# Shaping a minibinder for a Nitrospira DUF3576 protein

The target is a DUF3576 domain-containing protein from Nitrospira sp.

Target sequence: MRMIFLLSLVTLTACASLSGSRDHTFVCLYDTVWDATSATMKGYSVTSENKTNGTIETAWVEMEGQARPYGLFGREGFGNRERARLSVVVTNDDNRSSVNVLETRERWHAKGGVKQLATKWWPVEPSEEVMDDITKTLTARLKEKGCEAHP

Starting binder: NQEAFRIIRELYRALEGQQDEVDIVDDIVIYLFEQVAEIEAEEGPSEATRRALRILNELDNIIYRLYAIIYNGMEQLRDLSEALFVLQAQNQ

Here is the predicted structure of the unmutated complex.
Amino acid sequence: MRMIFLLSLVTLTACASLSGSRDHTFVCLYDTVWDATSATMKGYSVTSENKTNGTIETAWVEMEGQARPYGLFGREGFGNRERARLSVVVTNDDNRSSVNVLETRERWHAKGGVKQLATKWWPVEPSEEVMDDITKTLTARLKEKGCEAHP
Amino acid sequence: NQEAFRIIRELYRALEGQQDEVDIVDDIVIYLFEQVAEIEAEEGPSEATRRALRILNELDNIIYRLYAIIYNGMEQLRDLSEALFVLQAQNQ
């Protein structure tokens, strides 16, 4: 039944630890790490950058999420709307710079009871694919600049 | 740290599972409201249909409270994730 599908989903995601925040440290000058980070984030809808504070923020961007394939009376998944934004902080300590990335993600919940009080954006887990893409791109850019990743 | 965010991810998935279960009960309650309304349209109101509507209203109130609990849990997980993100950035 639906409990069986939920248990299966949980067991499938019990592999490999993934998170909505990634921490990356490089043996590089702050300006070099900042420039690479800023360049990496240009692939997203950046709304603010502050090099002095080391911060980058993006807008909420809507996308299609996975359909919810349930319905007691032939009701299939509703339009599966998700939205996400990214927050990035670049810090420096001596000859090391760290890049911390957080994705905040929400899904539209179309059901809400008679009063529709639950019909709103609900927080959901961050995207592994987005975080993996940022990690890959950032690491590659810094490698090209001769930066050593701190394990 | 990575372990804390892994646990947060697992809790999100558990709460999403509970949300799915409440959605099923909500669908059933809505269906039953529609069935009682159909009976009243065909046969007129009765003591039985009025009692059914009172029970369904009580179930709707319970569904609302269940949604509120789940939403608050998800909101707390987001707040925790944001707090841990800030702490990681401060501590390098």

All structures and binding outcomes here are computed predictions, not measurements.

## Along the two helices

Would E82G, in the binder's second helix, hurt its grip? Yes, predicted binding weakens sharply. E82 only grazes target R85, L102 and T104, yet the variant finds no reliable pose. Contacts explain little here; glycine may destabilize the helix.

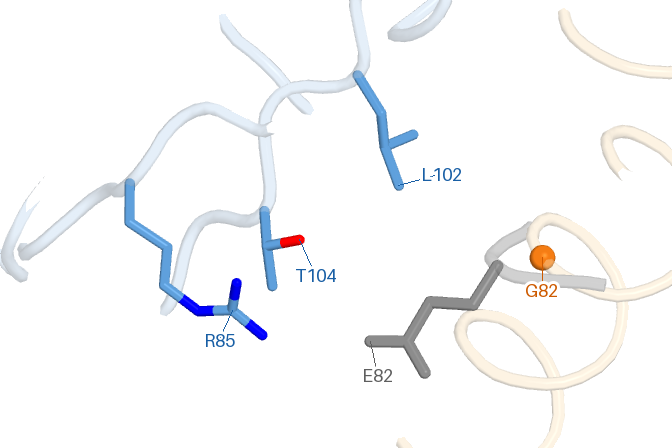
E82G, overlaid on the earlier pose near target R85, L102 and T104, with the old side chain gray, the new orange and target residues blue. Each close-up shows one of several predicted models, with close polar atoms joined by dashes; only those that persist from model to model count as bonds in the text.

True or false: Q19R, D20L and D23F in the first helix, with Y71K in the second, would boost affinity. False; predicted affinity plunges. Binder Q19, D20 and D23 all make polar contacts with target R68, while Y71 rests against target K120 and W122. The variant docks uncertainly, and no single substitution can be blamed.

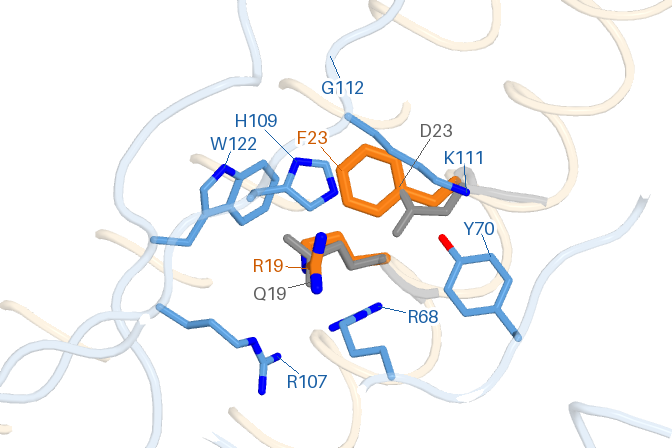
Q19R and D23F, overlaid on the earlier pose near target R68, H109, K111 and W122.

How does a variant with E21F and D23Q in the first helix, plus M74I and E75M in the second, compare with the incumbent, the best design so far? It falls far short in predicted affinity, with no dependable pose. Binder E21 and E75 contribute little contact. Losing D23's salt bridge to target R68, or M74's fit against target W122 and P123, could matter more.

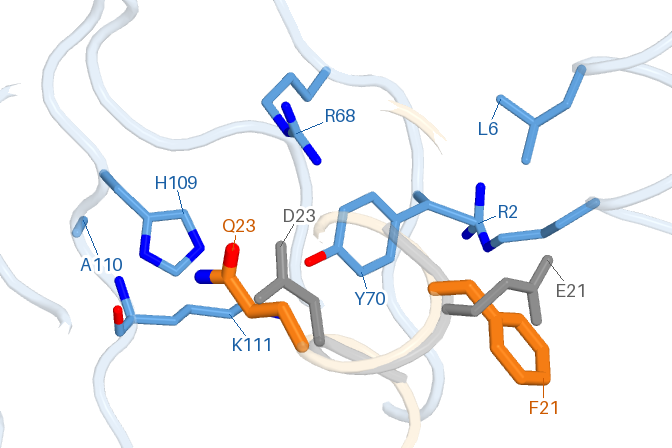
D23Q and E21F, overlaid on the earlier pose near target L6, R68, H109 and K111.

## Around the target's K120–E125 stretch

Does binding get better or worse with Y71F, in the second helix? Much worse, the prediction says. The tyrosine lies against target K120 and W122, and removing just its hydroxyl leaves the docking uncertain. No hydrogen bond to the target accounts for this sensitivity.

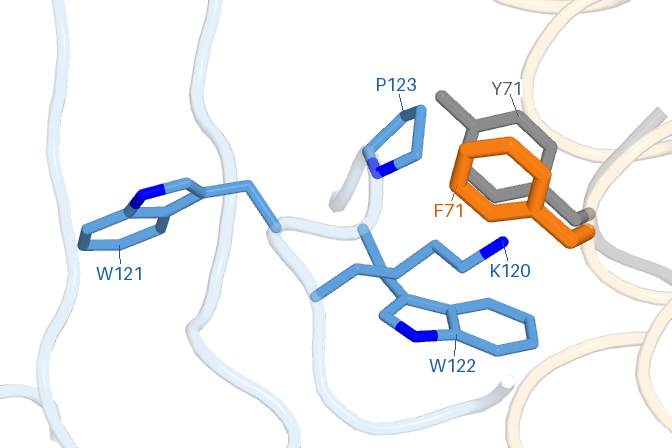
Y71F beside target K120, W122 and P123.

Is R13L, in the first helix, a gain, a loss or neutral? A large predicted loss. Arginine both leans on target E125 and pairs with its charge. Leucine cannot form that salt bridge, which may be why no convincing pose emerges.

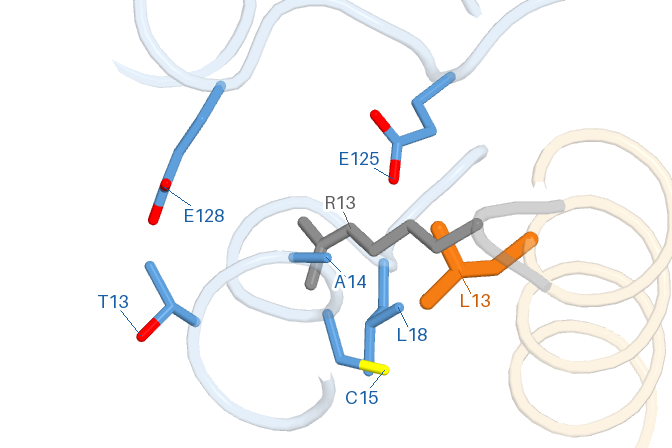
R13L near target L18, E125 and E128.

Is M74W, in the second helix, an improvement or a regression? A severe regression in predicted binding. Flexible methionine fits against target W122 and P123. The variant lacks a trustworthy pose, perhaps because a rigid, bulky ring cannot reproduce that fit.

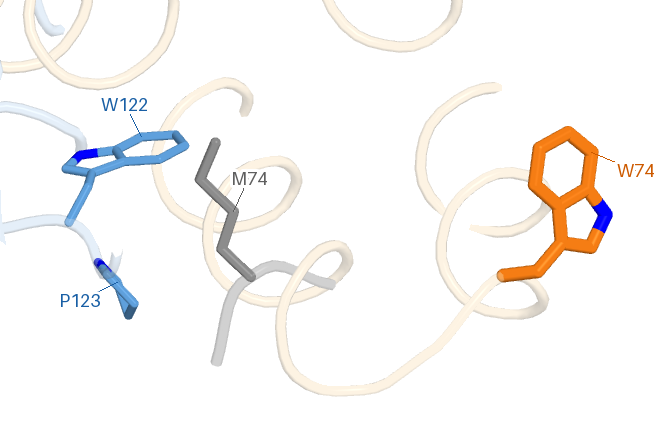
M74W, overlaid on the earlier pose beside target W122 and P123.

Would E16W, in the first helix, hurt the grip? Yes, predicted binding weakens. Glutamate forms salt bridges with target R68 and R107; tryptophan merely lies against them and target E125. The pose shifts and binder Q19 gains a hydrogen bond to target R107, apparently too little to replace the charge pairing.

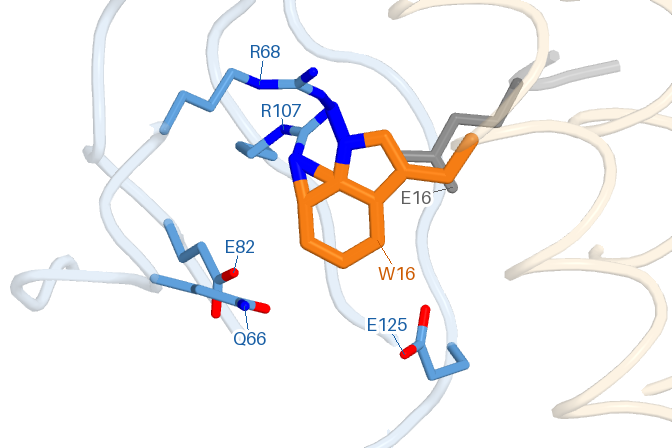
E16W among target R68, R107 and E125.

True or false: Y12F, Q19R and D26E in the first helix, with Y64F in the second, would raise affinity. False; predicted affinity drops steeply and the pose becomes unreliable. Binder Y12 covers target P123 through E125, Y64 touches target L117, and D26 only skims the target. Arginine at 19 might repel target R68, but this round cannot separate the causes.

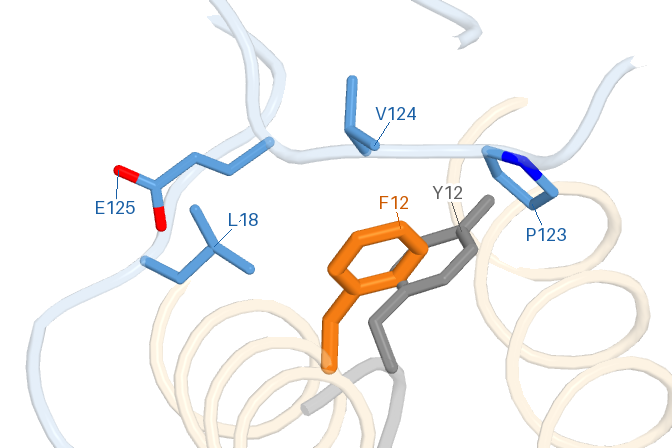
Y12F near target P123, V124 and E125.

## The sheet face and the H109–W122 patch

How does F85I, in the second helix, compare with the incumbent? It is predicted to bind far less well. Phenylalanine spreads over two target strands, across S87 to V89 and N100 to L102. The variant has no credible pose, suggesting that smaller, branched isoleucine cannot cover this surface.

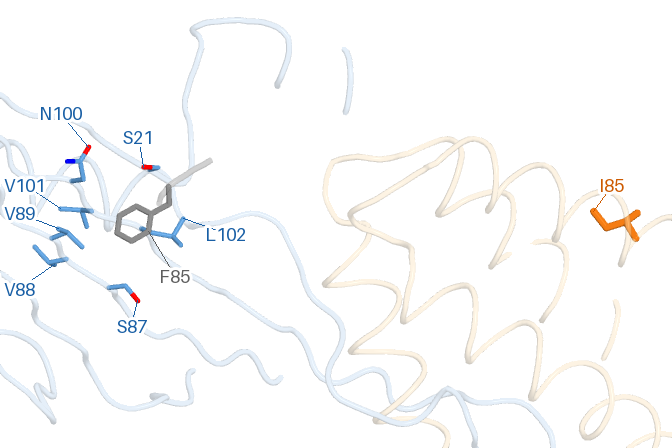
F85I, overlaid on the earlier pose near target S87, V89, N100 and L102.

Does binding get better or worse with Q19L, in the first helix? Better, according to the prediction. Leucine gives up glutamine's hydrogen bond to target R68 but stays against target H109 and W122. A nonpolar side chain probably suits these rings better than an amide. Q19L is carried forward in the new incumbent.

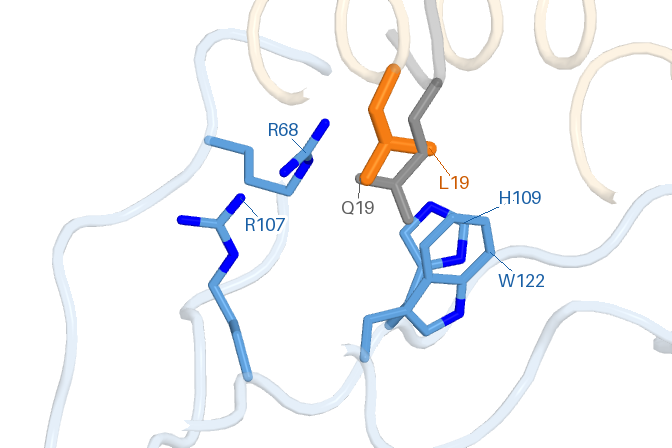
Q19L beside target R68, H109 and W122.

Is M74L, in the second helix, a gain, a loss or neutral? A predicted loss. Leucine keeps target P123 but no longer reaches W122. Small contacts appear elsewhere, while binder E16 loses its salt bridge to target R107. Methionine's unbranched reach seems to matter, beyond hydrophobicity alone.

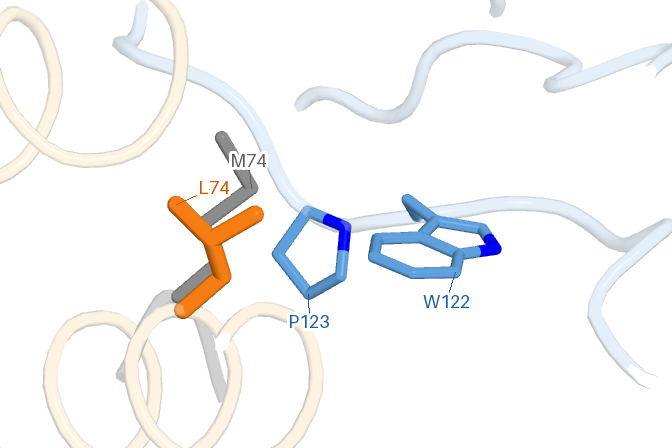
M74L beside target W122 and P123.

## The rim and the charged contacts

Is Q18S, in the first helix, an improvement or a regression? Neither; predicted binding is on par. Glutamine only brushes target L6, and serine makes no lasting contact. The salt bridge from binder D23 to target R68 also disappears, without evident cost. The incumbent stays.

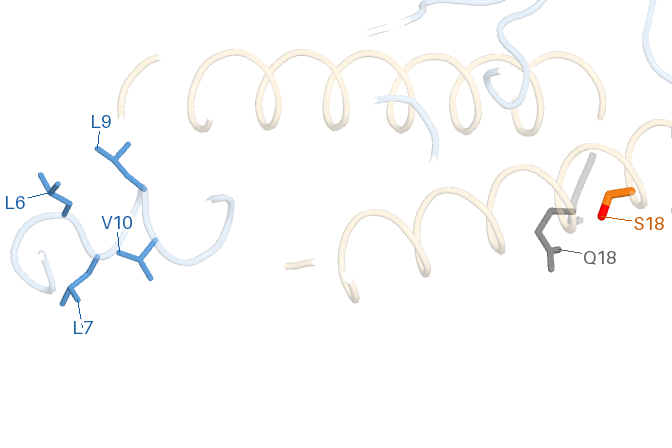
Q18S near target L6, L7, L9 and V10.

Would A14R and E34D in the first helix, with L66V and A89Q in the second, hurt the grip? Yes, badly, in the prediction. Binder A14 and L66 hardly engage the target, but E34 pairs with target R75 and A89 sits against target V89. A shortened acid or a crowded alanine site might explain the uncertain docking, though neither is tested alone.

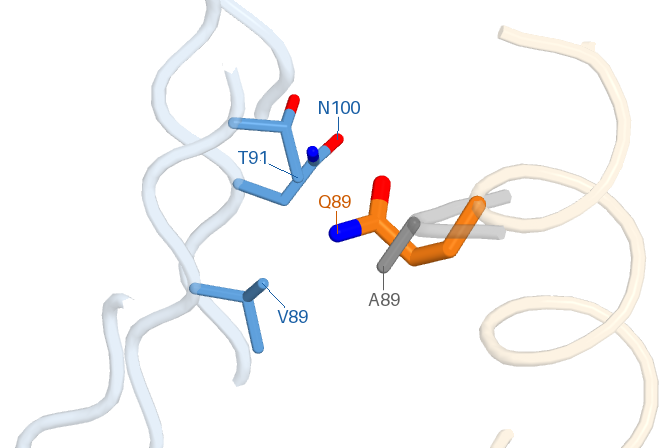
A89Q, overlaid on the earlier pose near target V89, T91 and N100.

True or false: E16D in the first helix, with N61D, Y64Q and S81R in the second, would boost affinity. True, predicted affinity rises. The shorter binder D16 keeps the salt bridge to target R107 while escaping glutamate's close approach to negatively charged target E125. Binder position 61, previously without steady contact, now pairs with target K115. Binder Q64 trades tyrosine's contact with target L117 for a hydrogen bond to the backbone of target G112.

Where serine only grazed target L102, binder R81 lies against L102 and P126 and hydrogen-bonds to the backbone of target E103, despite the like charge of target R22 nearby. The credit belongs to the set, and all four substitutions join Q19L in the incumbent.

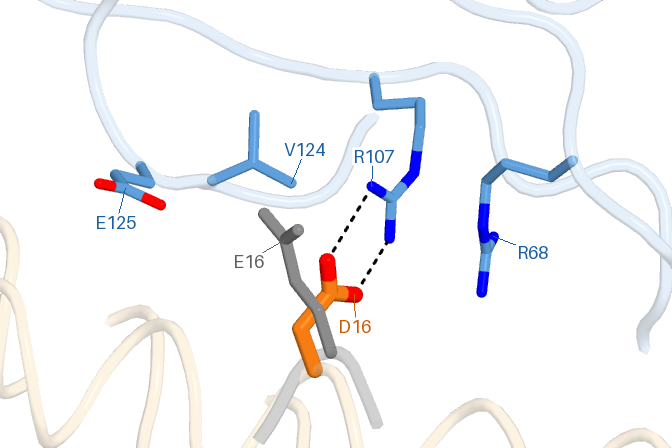
E16D among target R68, R107, V124 and E125.

How does a variant with F5Y, R9Q and F33H in the first helix, plus D61S in the second, compare with the incumbent? It falls short in predicted affinity. Binder positions 5 and 33 were marginal contacts already. More plausibly, the cost lies in two lost salt bridges, from binder R9 to target E128 and from binder D61 to target K115. Binder Q64 also loses its backbone hydrogen bond.

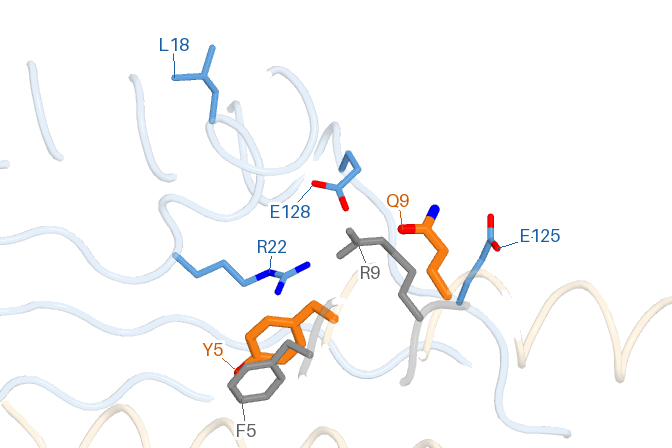
R9Q and F5Y near target L18, R22, E125 and E128.

## The strands and the Y70–F78 loop

Does binding get better or worse with E34Y in the first helix, E75L and F85W in the second, and Q92T at the tail? Most likely neither, by prediction. Binder W85 covers the same strand residues as phenylalanine, L75 settles against target P123, and position 34 makes no steady contact either way. Binder T92 hydrogen-bonds to target T91 and N100, replacing glutamine's bonds to target D23 and S98. Gains may offset losses, which include binder R9's salt bridge. The incumbent stays.

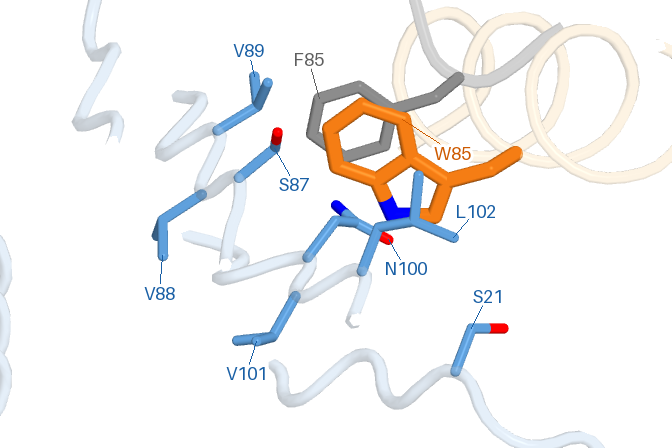
F85W over target S87, V89, N100 and L102.

Is D23W, in the binder's first helix, a gain, a loss or neutral? A large predicted loss. Tryptophan touches target F78 and K111 but gives up aspartate's hydrogen bond to target H109. Binder L19 also loses target H109, and binder M74 loses target W122, so the bulky ring seems to disturb the central packing.

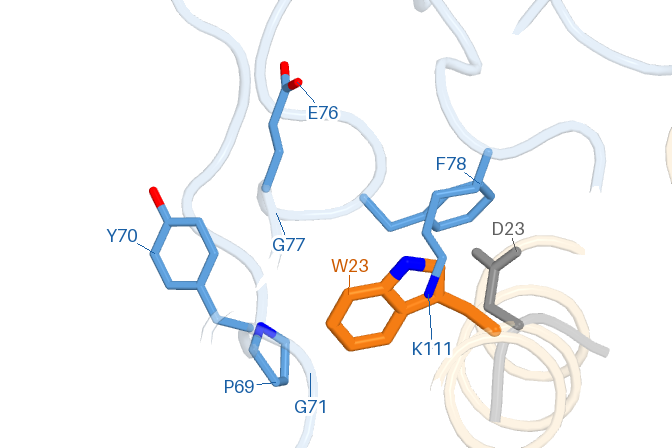
D23W near target Y70, F78 and K111.

## What this target wants

The best design carries Q19L, E16D, N61D, Y64Q and S81R. It has a confidently modelled interface and is predicted to bind far better than the start.

Final binder: NQEAFRIIRELYRALDGQLDEVDIVDDIVIYLFEQVAEIEAEEGPSEATRRALRILNELDDIIQRLYAIIYNGMEQLRDLREALFVLQAQNQ

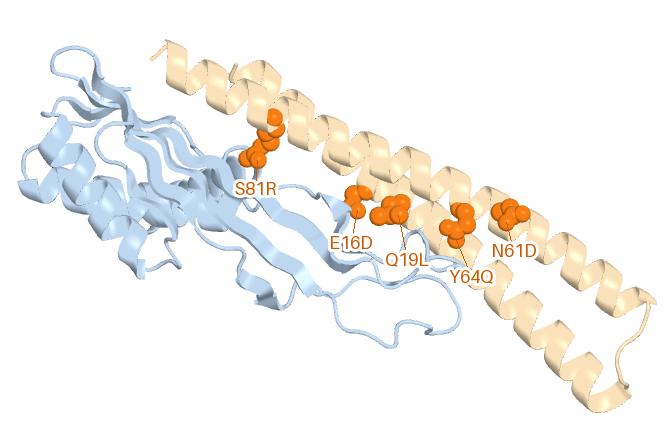
The final complex, with the target pale blue, the binder pale orange and side chains that differ from the start as orange spheres.

The predictions favor close packing around target H109, W122 and P123, supplied by binder L19, Y67, I70, Y71 and M74. Leucine is preferred to glutamine at 19, while tyrosine at 71 and methionine at 74 outdo every replacement tried. Binder position 85 wants a broad aromatic ring over the target's strands: phenylalanine, or possibly tryptophan.

Around this core, they favor matched charges: binder R13 with target E125, and an acid at binder 16 with target R107. Binder D23 appears valuable for its hydrogen bond to target H109. Binder R9, D61, Q64 and R81 add polar contacts, though their support comes only from combined substitutions.

The predictions argue against tryptophan at binder positions 16, 23 and 74, leucine at 13 and 74, phenylalanine at 71, isoleucine at 85 and glycine at 82.